User: How does an antibody grip a surface where carboxylates and exposed loop backbone, both comfortable in water, lie among small nonpolar patches? My target is the BRCT domain of DNA ligase from Salinispora tropica, and my binder is an Fv.

Target: QGPRPLEGVTVVVTGTLAGYSRDQAAEAIQSRGGKVTGSVSKKTAFVVVGDNPGTKAEKAAGLKVPVLDEEGFQVLLDAGPEAARAVARV

Starting design: VH: QVQLVQSGAEVKKPGASVKVSCKASGYTFTILFMHWVRQAPGQGLEWMGYIHPGNGVISYHQNFKDRVTMTRDTSISTAYMELSRLRSDDTAVYYCARLSISITLPNKKAIWGQGTTVTVSS VL: DIVMSQSPSSLSASVGDRVTITCKSSQSLSWNFLGKKKLAWYQQKPGKSPKLLIYWVDERASGVPDRFSGSGSGTDFTLTISSLQPEDFATYYCQQQSEHYTFGQGTKLEIK

Predicted starting complex, target first:
């Protein structure tokens, strides 16, 4: 059991990431104490978008949920949610 | 400031290998793919492949996949490209580069190393 | 792999001219977020590393003068320099970044 820098942080990952499979992205979030969900809601802290992210990217924009691309996702994993929020697209 | 500083020029015989280094500074090495691109004398730019320094994921252009190896050492923020079984037509300048432009990261620039000349001659 | 074909291979022009360089991809560029496609343009001067001019078809990179613009749809993309300056004589490359990161063969722009 390691540090939990993403405790209380809910993330949706959509589309295809070059550096992470779907399972690898989920594990990276969960091992840091975060939660991965399939739906975007007002409680979603970040939506991570890869290639061809579909309707979830549109929903994130409509709900003004912060959006990260894969590079922004790496910031979330490495430096935590405040650093990621500073670079996220709203 | 963001910099990519490459190792010095190399002269090699056909059949040998060359390993070029690329030291990154001024940004978090692990968050952006590192690319390798070469340019033969008087010719255009040729993309060779990339490595993700954070997780080690690689992808190589088909023309190089059997001869190229890309690695990194995150403790010294350095990427490496090794090309084996060199031929005279591998004579080129080899660049490391940060080519991806993030929707989230603020600096909208590509960053290139200074280039490493590799000469392959008998 | 996606092949990028540039036209023309070389061109002569005078300071003040409007110049257009085209680039055609062998297939549609698949990466899409908010309508953006991953198509870039670079400038390279002899003995120097390339410099990014345009990314995502039509966005200028940091510090690039507004005389440089990009456009395109489908598989056809264009770099335009609206009024050439002496420092613009260089070789220009397009690059797709949707599948691998392949370059066009280059367009050499020379002073007339």
């Amino acid at each position: 059991q390691g540090p939990r820098p993403l405790e209380g942080v809910t993330v949706v990952v959509t589309g295809t990431l070059a550096g992470y499979s779907r399972d690898q992205a989920a594990e990276a979030i969960q091992s840091r104490g975060g939660k991965v969900t399939g739906s975007v809601s007002k409680k979603t802290a970040f939506v991570v978008v890869g290639d061809n992210p579909g309707t979830k990217a549109e929903k994130a924009a409509g709900l003004k949920v912060p959006v990260l691309d894969e590079e922004g996702f790496q910031v979330l994993l490495d430096a935590g949610p405040e650093a990621a929020r500073a670079v996220a697209r709203v | 400031q963001v910099q990519l500083v490459q190792s010095g020029a190399e002269v090699k015989k056909p059949g040998a290998s060359v390993k070029v280094s690329c030291k990154a500074s001024g940004y978090t090495f692990t968050i952006l793919f590192m690319h390798w691109v070469r340019q033969a004398p008087g010719q255009g730019l040729e993309w060779m492949g990339y490595i993700h320094p954070g997780n080690g994921v690689i992808s190589y252009h088909q023309n190089f996949k059997d001869r190229v190896t890309m690695t990194r050492d995150t403790s010294i923020s350095t990427a490496y490209m090794e090309l084996s079984r060199l031929r005279s037509d591998d004579t080129a300048v080899y660049y490391c580069a940060r080519l991806s432009i993030s929707i989230t990261l603020p600096n909208k620039k590509a960053i290139w190393g200074q280039g490493t000349t590799v000469t392959v001659s008998s | 792999d996606i092949v990028m074909s540039q036209s023309p291979s070389s061109l002569s022009a005078s300071v003040g001219d409007r110049v257009t360089i085209t680039c055609k991809s062998s297939q549609s560029l698949s990466w899409n977020f908010l309508g953006k496609k991953k198509l870039a343009w670079y400038q390279q001067k002899p003995g120097k590393s390339p410099k990014l001019l345009i990314y995502w078809v039509d966005e200028r990179a940091s510090g690039v003068p507004d005389r440089f613009s990009g456009s395109g749809s489908g598989t056809d993309f264009t770099l335009t320099i609206s009024s050439l300056q002496p420092e613009d004589f260089a070789t220009y490359y397009c690059q797709q970044q949707s599948e691998h990161y392949t370059f066009g063969q280059g367009t050499k722009l020379e002073i007339k």

Advisor: In general, it must cover the nonpolar patches while compensating polar groups for the water they lose. All structures and outcomes here are computed predictions, plausible but untested by experiment. Each round compares one mutation with the template, the best design so far. Binder residues are marked VH or VL, and numbering is sequential along each chain.

User: What happens with alanine in place of VH Thr30, in CDR-H1?

Advisor: Predicted binding is about the same. Threonine hydrogen-bonds to target Asp78, whereas alanine has no hydroxyl and makes no lasting contact. VH Leu105 also loses contact with target Glu71. The hydrogen bond appears dispensable, perhaps because water can replace it. The starting design remains the template.

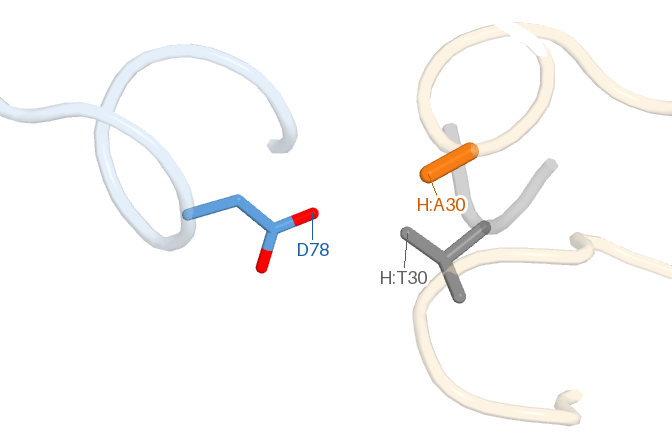
Alanine in place of VH Thr30 near target Asp78, with the old side chain gray, the new one orange and target residues blue. The close-ups each come from a single predicted structure, whose polar contacts are dashed; the text follows the consensus of the predictions, so the two can differ.

User: And serine in place of VH Lys108, in CDR-H3?

Advisor: This mutation outperforms the template in silico and is carried forward. Neither side chain steadily touches the target, so the effect seems indirect. VH Ile103 gains packing against target Arg89, VH Thr104 against target Asp69, and VL Ser30 forms a backbone-to-backbone hydrogen bond with target Asn52. Removing a long, charged side chain may let the loops settle differently.

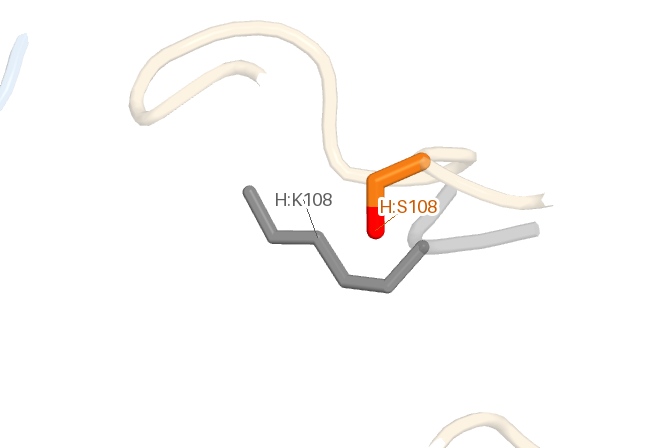
Serine in place of VH Lys108, with no target residue near enough to show.

User: What about proline in place of VH Ile103, in the same loop?

Advisor: It is predicted to bind more weakly. Isoleucine rests against target Asp69 and Arg89, and its backbone hydrogen-bonds to Asp69. Proline only grazes Arg89, and amid other shifts, neighbouring VH Ser102 also loses its bond to Asp69. Proline has no backbone NH to offer a carboxylate, which probably contributes. Isoleucine stays.

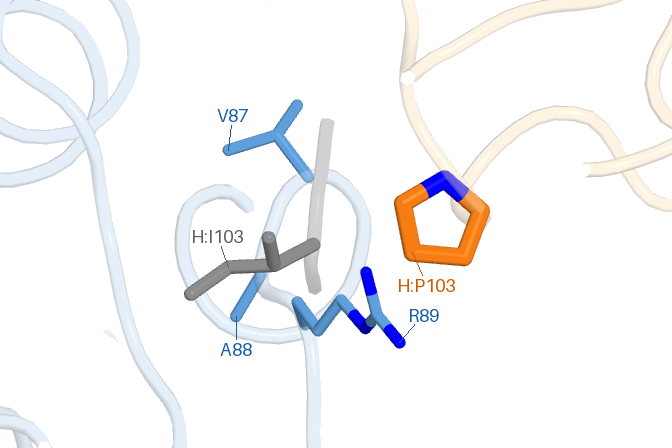
Proline in place of VH Ile103 near target Val87, Ala88 and Arg89, with the old binder overlaid on the new pose.

User: How does tyrosine in place of VH Ile31, in CDR-H1, fare?

Advisor: It performs about as well as the template in silico. Isoleucine lies against target Gln74, and the larger ring reaches target Val75 and Asp78 too. Wider coverage brings no evident benefit, so the mutation is not kept.

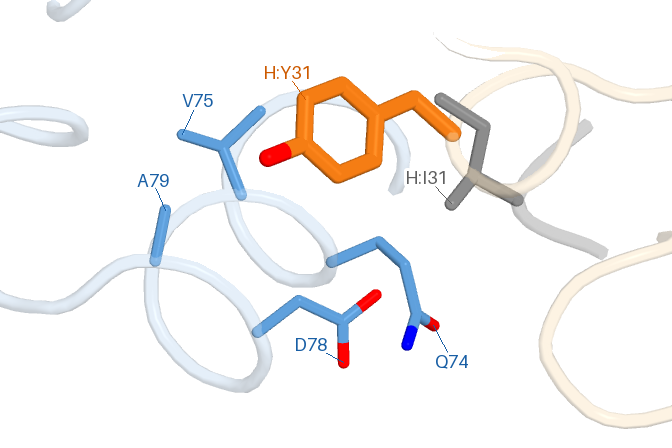
Tyrosine in place of VH Ile31 beside target Gln74, Val75 and Asp78.

User: And tyrosine in place of VL Trp31, in CDR-L1?

Advisor: That underperforms in silico. Tryptophan covers target Val49, Gly50 and Asp51, hydrogen-bonds to the Gly50 backbone, and bonds through its own backbone to Asp51. Tyrosine merely brushes target Asn52. Farther away, VH Ser100 and VH Thr104 lose hydrogen bonds to target Glu71 and Gly72, respectively. A phenol apparently cannot reproduce the fit of the broad indole and its NH, so tryptophan stays.

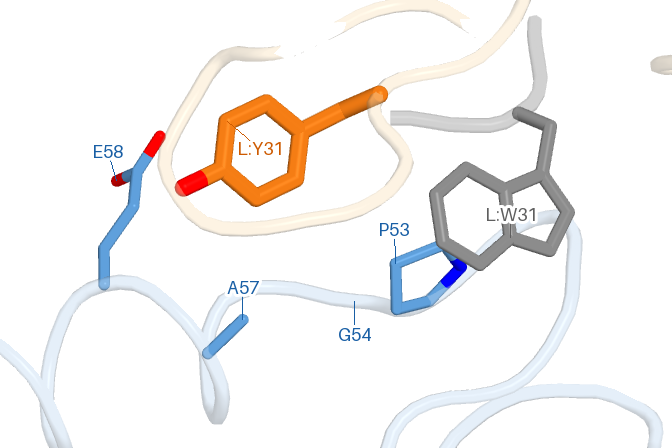
Tyrosine in place of VL Trp31 near target Pro53, Gly54, Ala57 and Glu58, with the old binder overlaid on the new pose.

User: Next door, what does valine in place of VL Asn32 do?

Advisor: It leaves predicted binding essentially unchanged. Both residues only skim target Pro53, which may explain why an amide and a hydrocarbon serve equally well. Some contacts disappear elsewhere, including the bond from VL Trp31 to target Gly50, without apparent cost. The template stands.

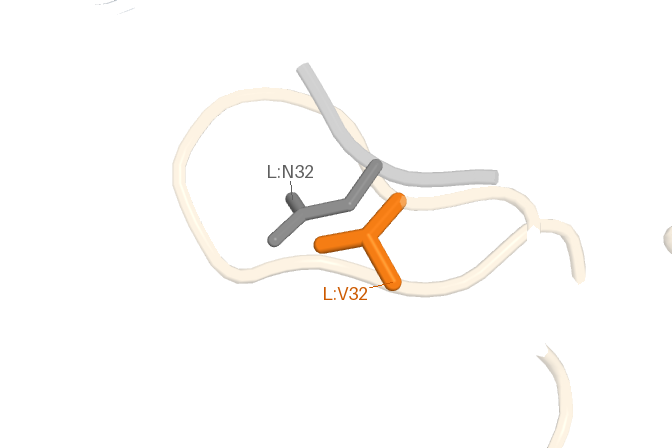
Valine in place of VL Asn32, with no target residue within drawing range.

User: What about valine in place of VH Thr104, in CDR-H3?

Advisor: The variant is predicted to bind more weakly. Threonine nestles among target Leu68, Asp69, Gly72 and Val87, hydrogen-bonding to Asp69 and the Gly72 backbone. Valine retains only the packing with Leu68 and Val87. Because it has nearly the same shape, with a methyl where the hydroxyl was, the comparison points to the hydroxyl as the valuable part. Threonine is retained.

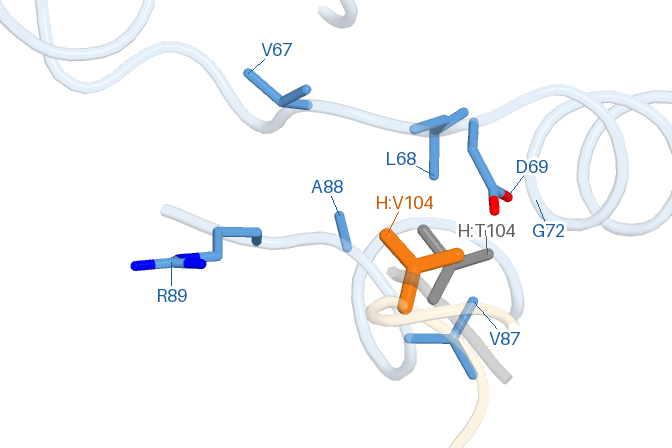
Valine in place of VH Thr104 among target Leu68, Asp69, Gly72 and Val87.

User: And aspartate in place of VH Ile103?

Advisor: In silico, it underperforms the template. Aspartate forms a salt bridge with target Arg89, but gives up isoleucine's packing and backbone hydrogen bond with target Asp69. Contacts also shift in CDR-H1 and CDR-L1. As with proline, leaving Asp69 seems costly, and the new charge pair evidently does not compensate. Isoleucine stays.

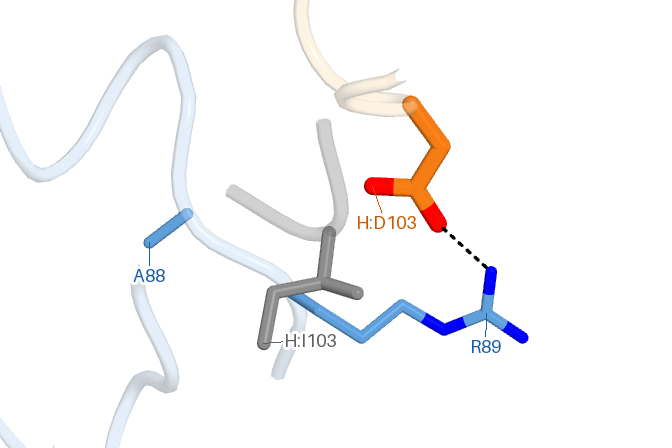
Aspartate in place of VH Ile103 near target Ala88 and Arg89, with the old binder overlaid on the new pose.

User: What comes of histidine in place of the adjacent VH Ser102?

Advisor: This design is predicted to bind more weakly and is set aside. Serine hydrogen-bonds to target Asp69 while touching target Glu71. Histidine directs both its bond and its packing to Glu71, and VH Thr104 loses its packing with Asp69 and its bond to target Gly72. The ring may be too bulky to preserve the loop's fit.

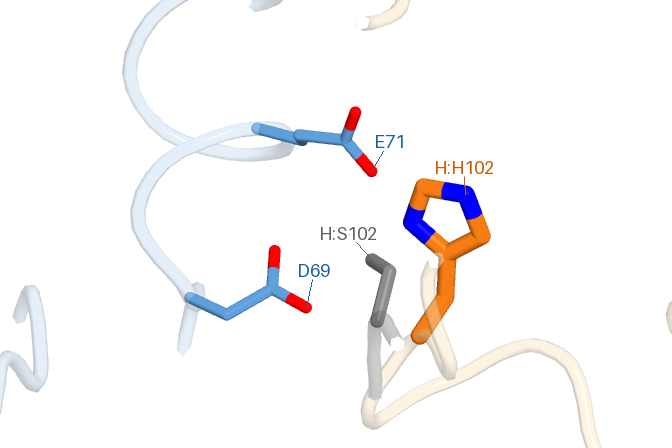
Histidine in place of VH Ser102 beside target Asp69 and Glu71.

User: In CDR-H2, how about leucine in place of VH Tyr50?

Advisor: Leucine underperforms in silico, so tyrosine remains. Tyrosine has only a glancing contact with target Ala18, and leucine has no persistent one, while VH Ser100 gains packing against target Glu71. These small changes do not explain the result.

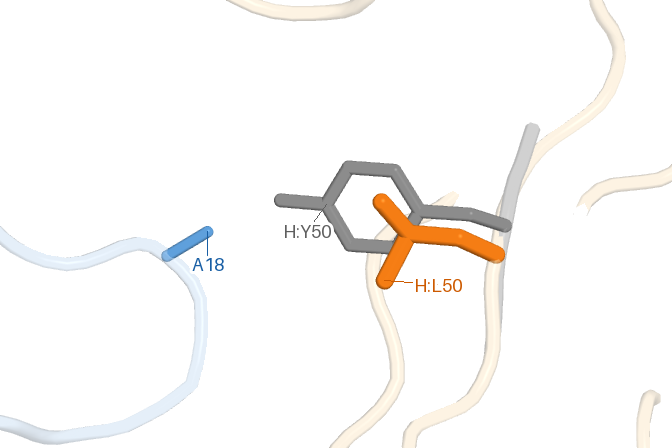
Leucine in place of VH Tyr50 near target Ala18.

User: What does a round with glycine in place of VH Leu32, in CDR-H1, show?

Advisor: The two designs are roughly level in silico. Either residue makes only faint contact with target Glu71. Elsewhere, gains include a salt bridge from VH Arg98 to Glu71 and a hydrogen bond from VH Thr30 to target Asp78, while VH Ile103 and VH Thr104 lose some packing. These changes may cancel out. The template is unchanged.

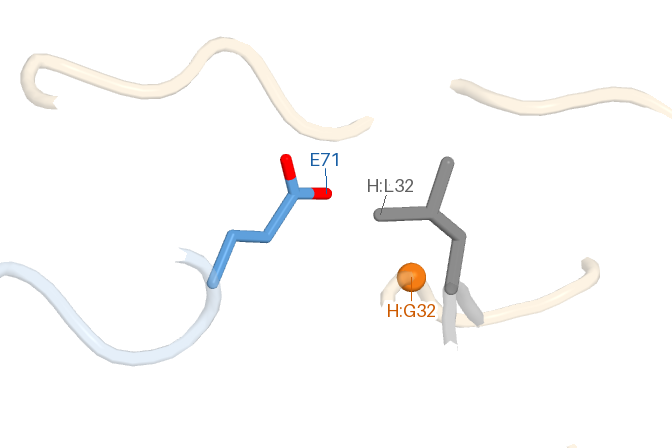
Glycine in place of VH Leu32 near target Glu71.

User: And asparagine in place of VH Ser102?

Advisor: It is predicted to bind more weakly. Like histidine, asparagine trades serine's hydrogen bond to target Asp69 for one to target Glu71. VL Ser30 also loses its bonds to target Asp51 and Asn52. Both replacements suggest that polarity alone is insufficient, and that a short hydroxyl is better placed to meet Asp69. Serine stays.

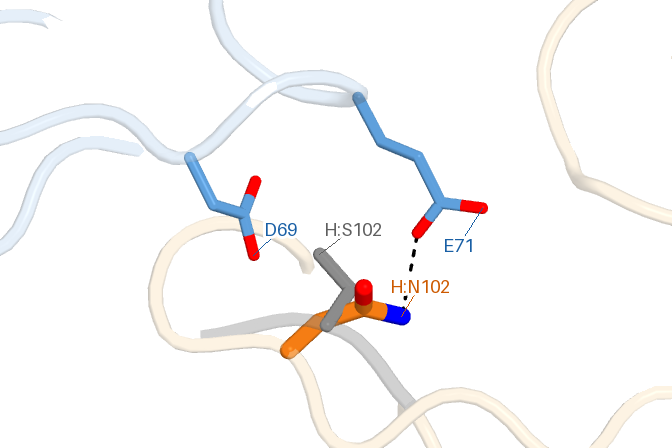
Asparagine in place of VH Ser102 beside target Asp69 and Glu71.

User: How does tyrosine in place of VH His52, in CDR-H2, compare?

Advisor: It underperforms in silico. Histidine lightly touches target Gln74, whereas tyrosine presses against it and hydrogen-bonds to both Gln74 and target Asp78. Although further contacts appear, VH Ile31 loses Gln74 and VH Phe33 loses target Ala18. Accommodating the larger ring may disturb its neighbours, but the contacts give no clear answer. Histidine is kept.

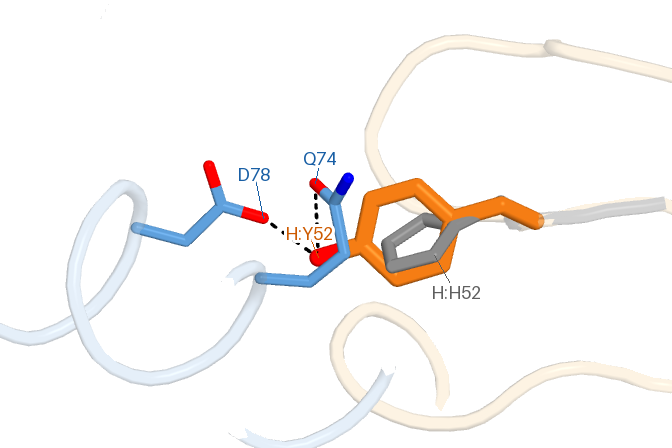
Tyrosine in place of VH His52 near target Gln74 and Asp78, with the old binder overlaid on the new pose.

User: What about glutamine in place of VH Val57, also in CDR-H2?

Advisor: The prediction is that it binds more weakly. Glutamine sits against target Gly19 just as valine does, and VL Ser30 loses its backbone bond with target Asn52. The long, flexible side chain gains no hydrogen bond to the target, so it may shed water and mobility for nothing in return. The template keeps valine.

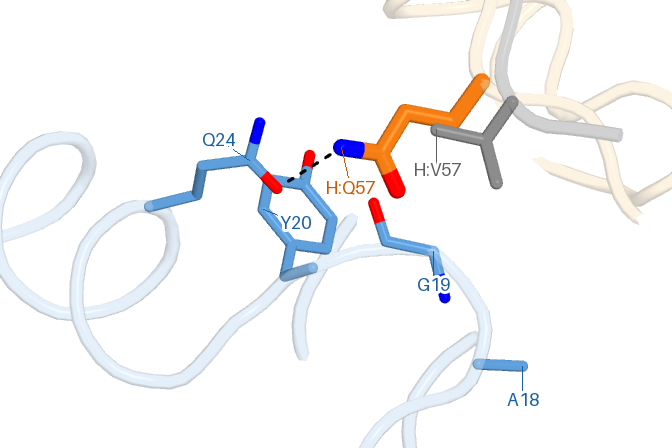
Glutamine in place of VH Val57 near target Ala18, Gly19, Tyr20 and Gln24.

User: And aspartate in place of VH Asn55, in that same loop?

Advisor: It is predicted to bind far more weakly. Asparagine hydrogen-bonds to the backbone of target Gly19, but the variant cannot be placed reliably on the target, so its contacts are unknown. Plausibly, losing the amide NH2 removes a needed donor while adding negative charge near an acidic surface. Asparagine stays.

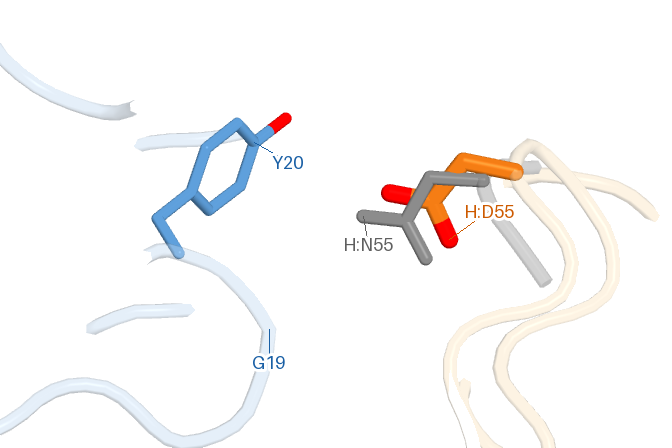
Aspartate in place of VH Asn55 near target Gly19 and Tyr20, with the variant overlaid on the earlier design's pose.

User: What happens with tyrosine in place of VH Leu32?

Advisor: This variant is predicted to bind more tightly and becomes the template. Where leucine hardly reaches target Glu71, tyrosine lies against it. VH Ile31 also gains contact with Glu71, and VL Phe33 with target Val49, though VH Thr104 loses packing with target Gly72. Given the neutral result with glycine, leucine probably contributes little, while an aromatic ring can cover the glutamate's side chain.

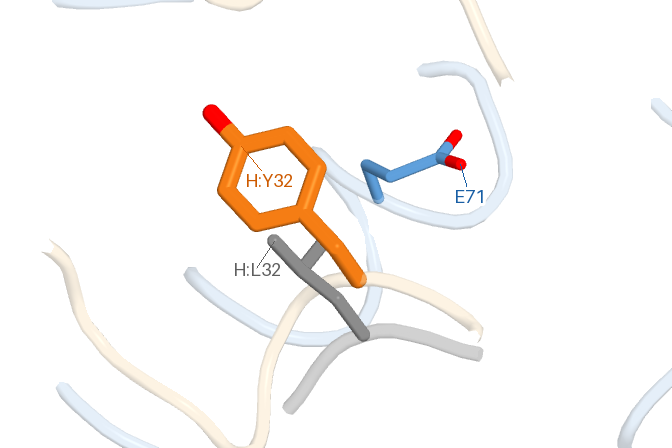
Tyrosine in place of VH Leu32 near target Glu71.

User: And asparagine in place of VH Val57?

Advisor: It outperforms the template in silico by a wide margin and is carried forward. Valine simply rests on target Gly19, whereas asparagine hydrogen-bonds to that residue's backbone and to target Gln24. VH Phe33 and VH His52 close in on Gly19, and VH Tyr50 bonds to the backbone of target Ala18, although CDR-L1 gives up some contacts with target Asp51 and Glu58. Glutamine carries the same amide one methylene farther out, so correct reach is the likely difference.

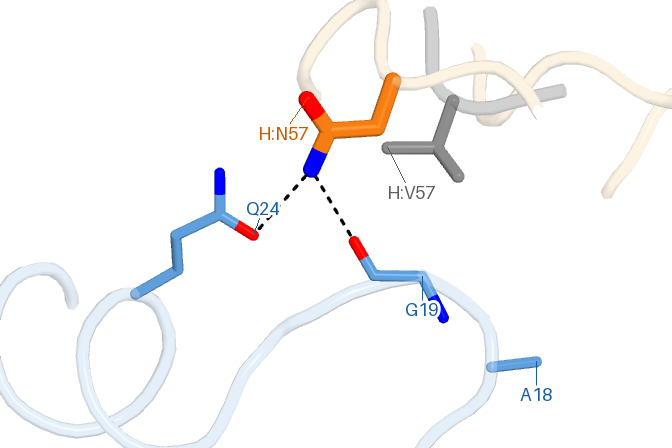
Asparagine in place of VH Val57 beside target Ala18, Gly19 and Gln24.

User: Which design is best overall?

Advisor: The one with tyrosine in place of VH Leu32, asparagine in place of VH Val57 and serine in place of VH Lys108. It is predicted to bind far more tightly than the starting design.

Final design: VH: QVQLVQSGAEVKKPGASVKVSCKASGYTFTIYFMHWVRQAPGQGLEWMGYIHPGNGNISYHQNFKDRVTMTRDTSISTAYMELSRLRSDDTAVYYCARLSISITLPNSKAIWGQGTTVTVSS VL: DIVMSQSPSSLSASVGDRVTITCKSSQSLSWNFLGKKKLAWYQQKPGKSPKLLIYWVDERASGVPDRFSGSGSGTDFTLTISSLQPEDFATYYCQQQSEHYTFGQGTKLEIK

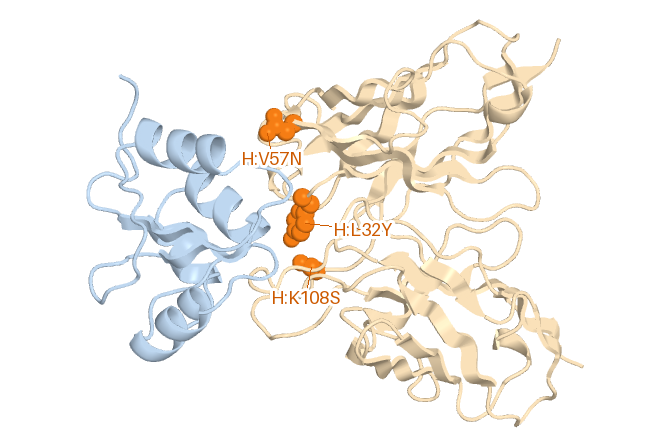
The whole final complex, with the target pale blue, the binder pale orange and side chains that differ from the start as orange spheres.

User: So what does this target want from a binder?

Advisor: The predictions favor short, neutral polar side chains at two places. In CDR-H2, VH Asn55 and VH Asn57 offer amides to the backbone of target Gly19, with the latter also reaching target Gln24. In CDR-H3, VH Ser102 and VH Thr104 offer hydroxyls to target Asp69, supported by the backbone and nonpolar packing of VH Ile103.

Around these, they favor tyrosine at VH 32 against target Glu71, tyrosine at VH 50 by target Ala18, histidine at VH 52 by target Gln74, and tryptophan at VL 31, which ends up against target Asn52 and Pro53. Serine is preferred to lysine at VH 108, apparently indirectly.

They disfavor aspartate at VH 55 above all, and also proline or aspartate at VH 103, larger polar residues at VH 102, loss of the hydroxyl at VH 104 and an overlong amide at VH 57. Extra contacts alone do not ensure tighter predicted binding; placing a suitable group at a suitable distance appears to matter more.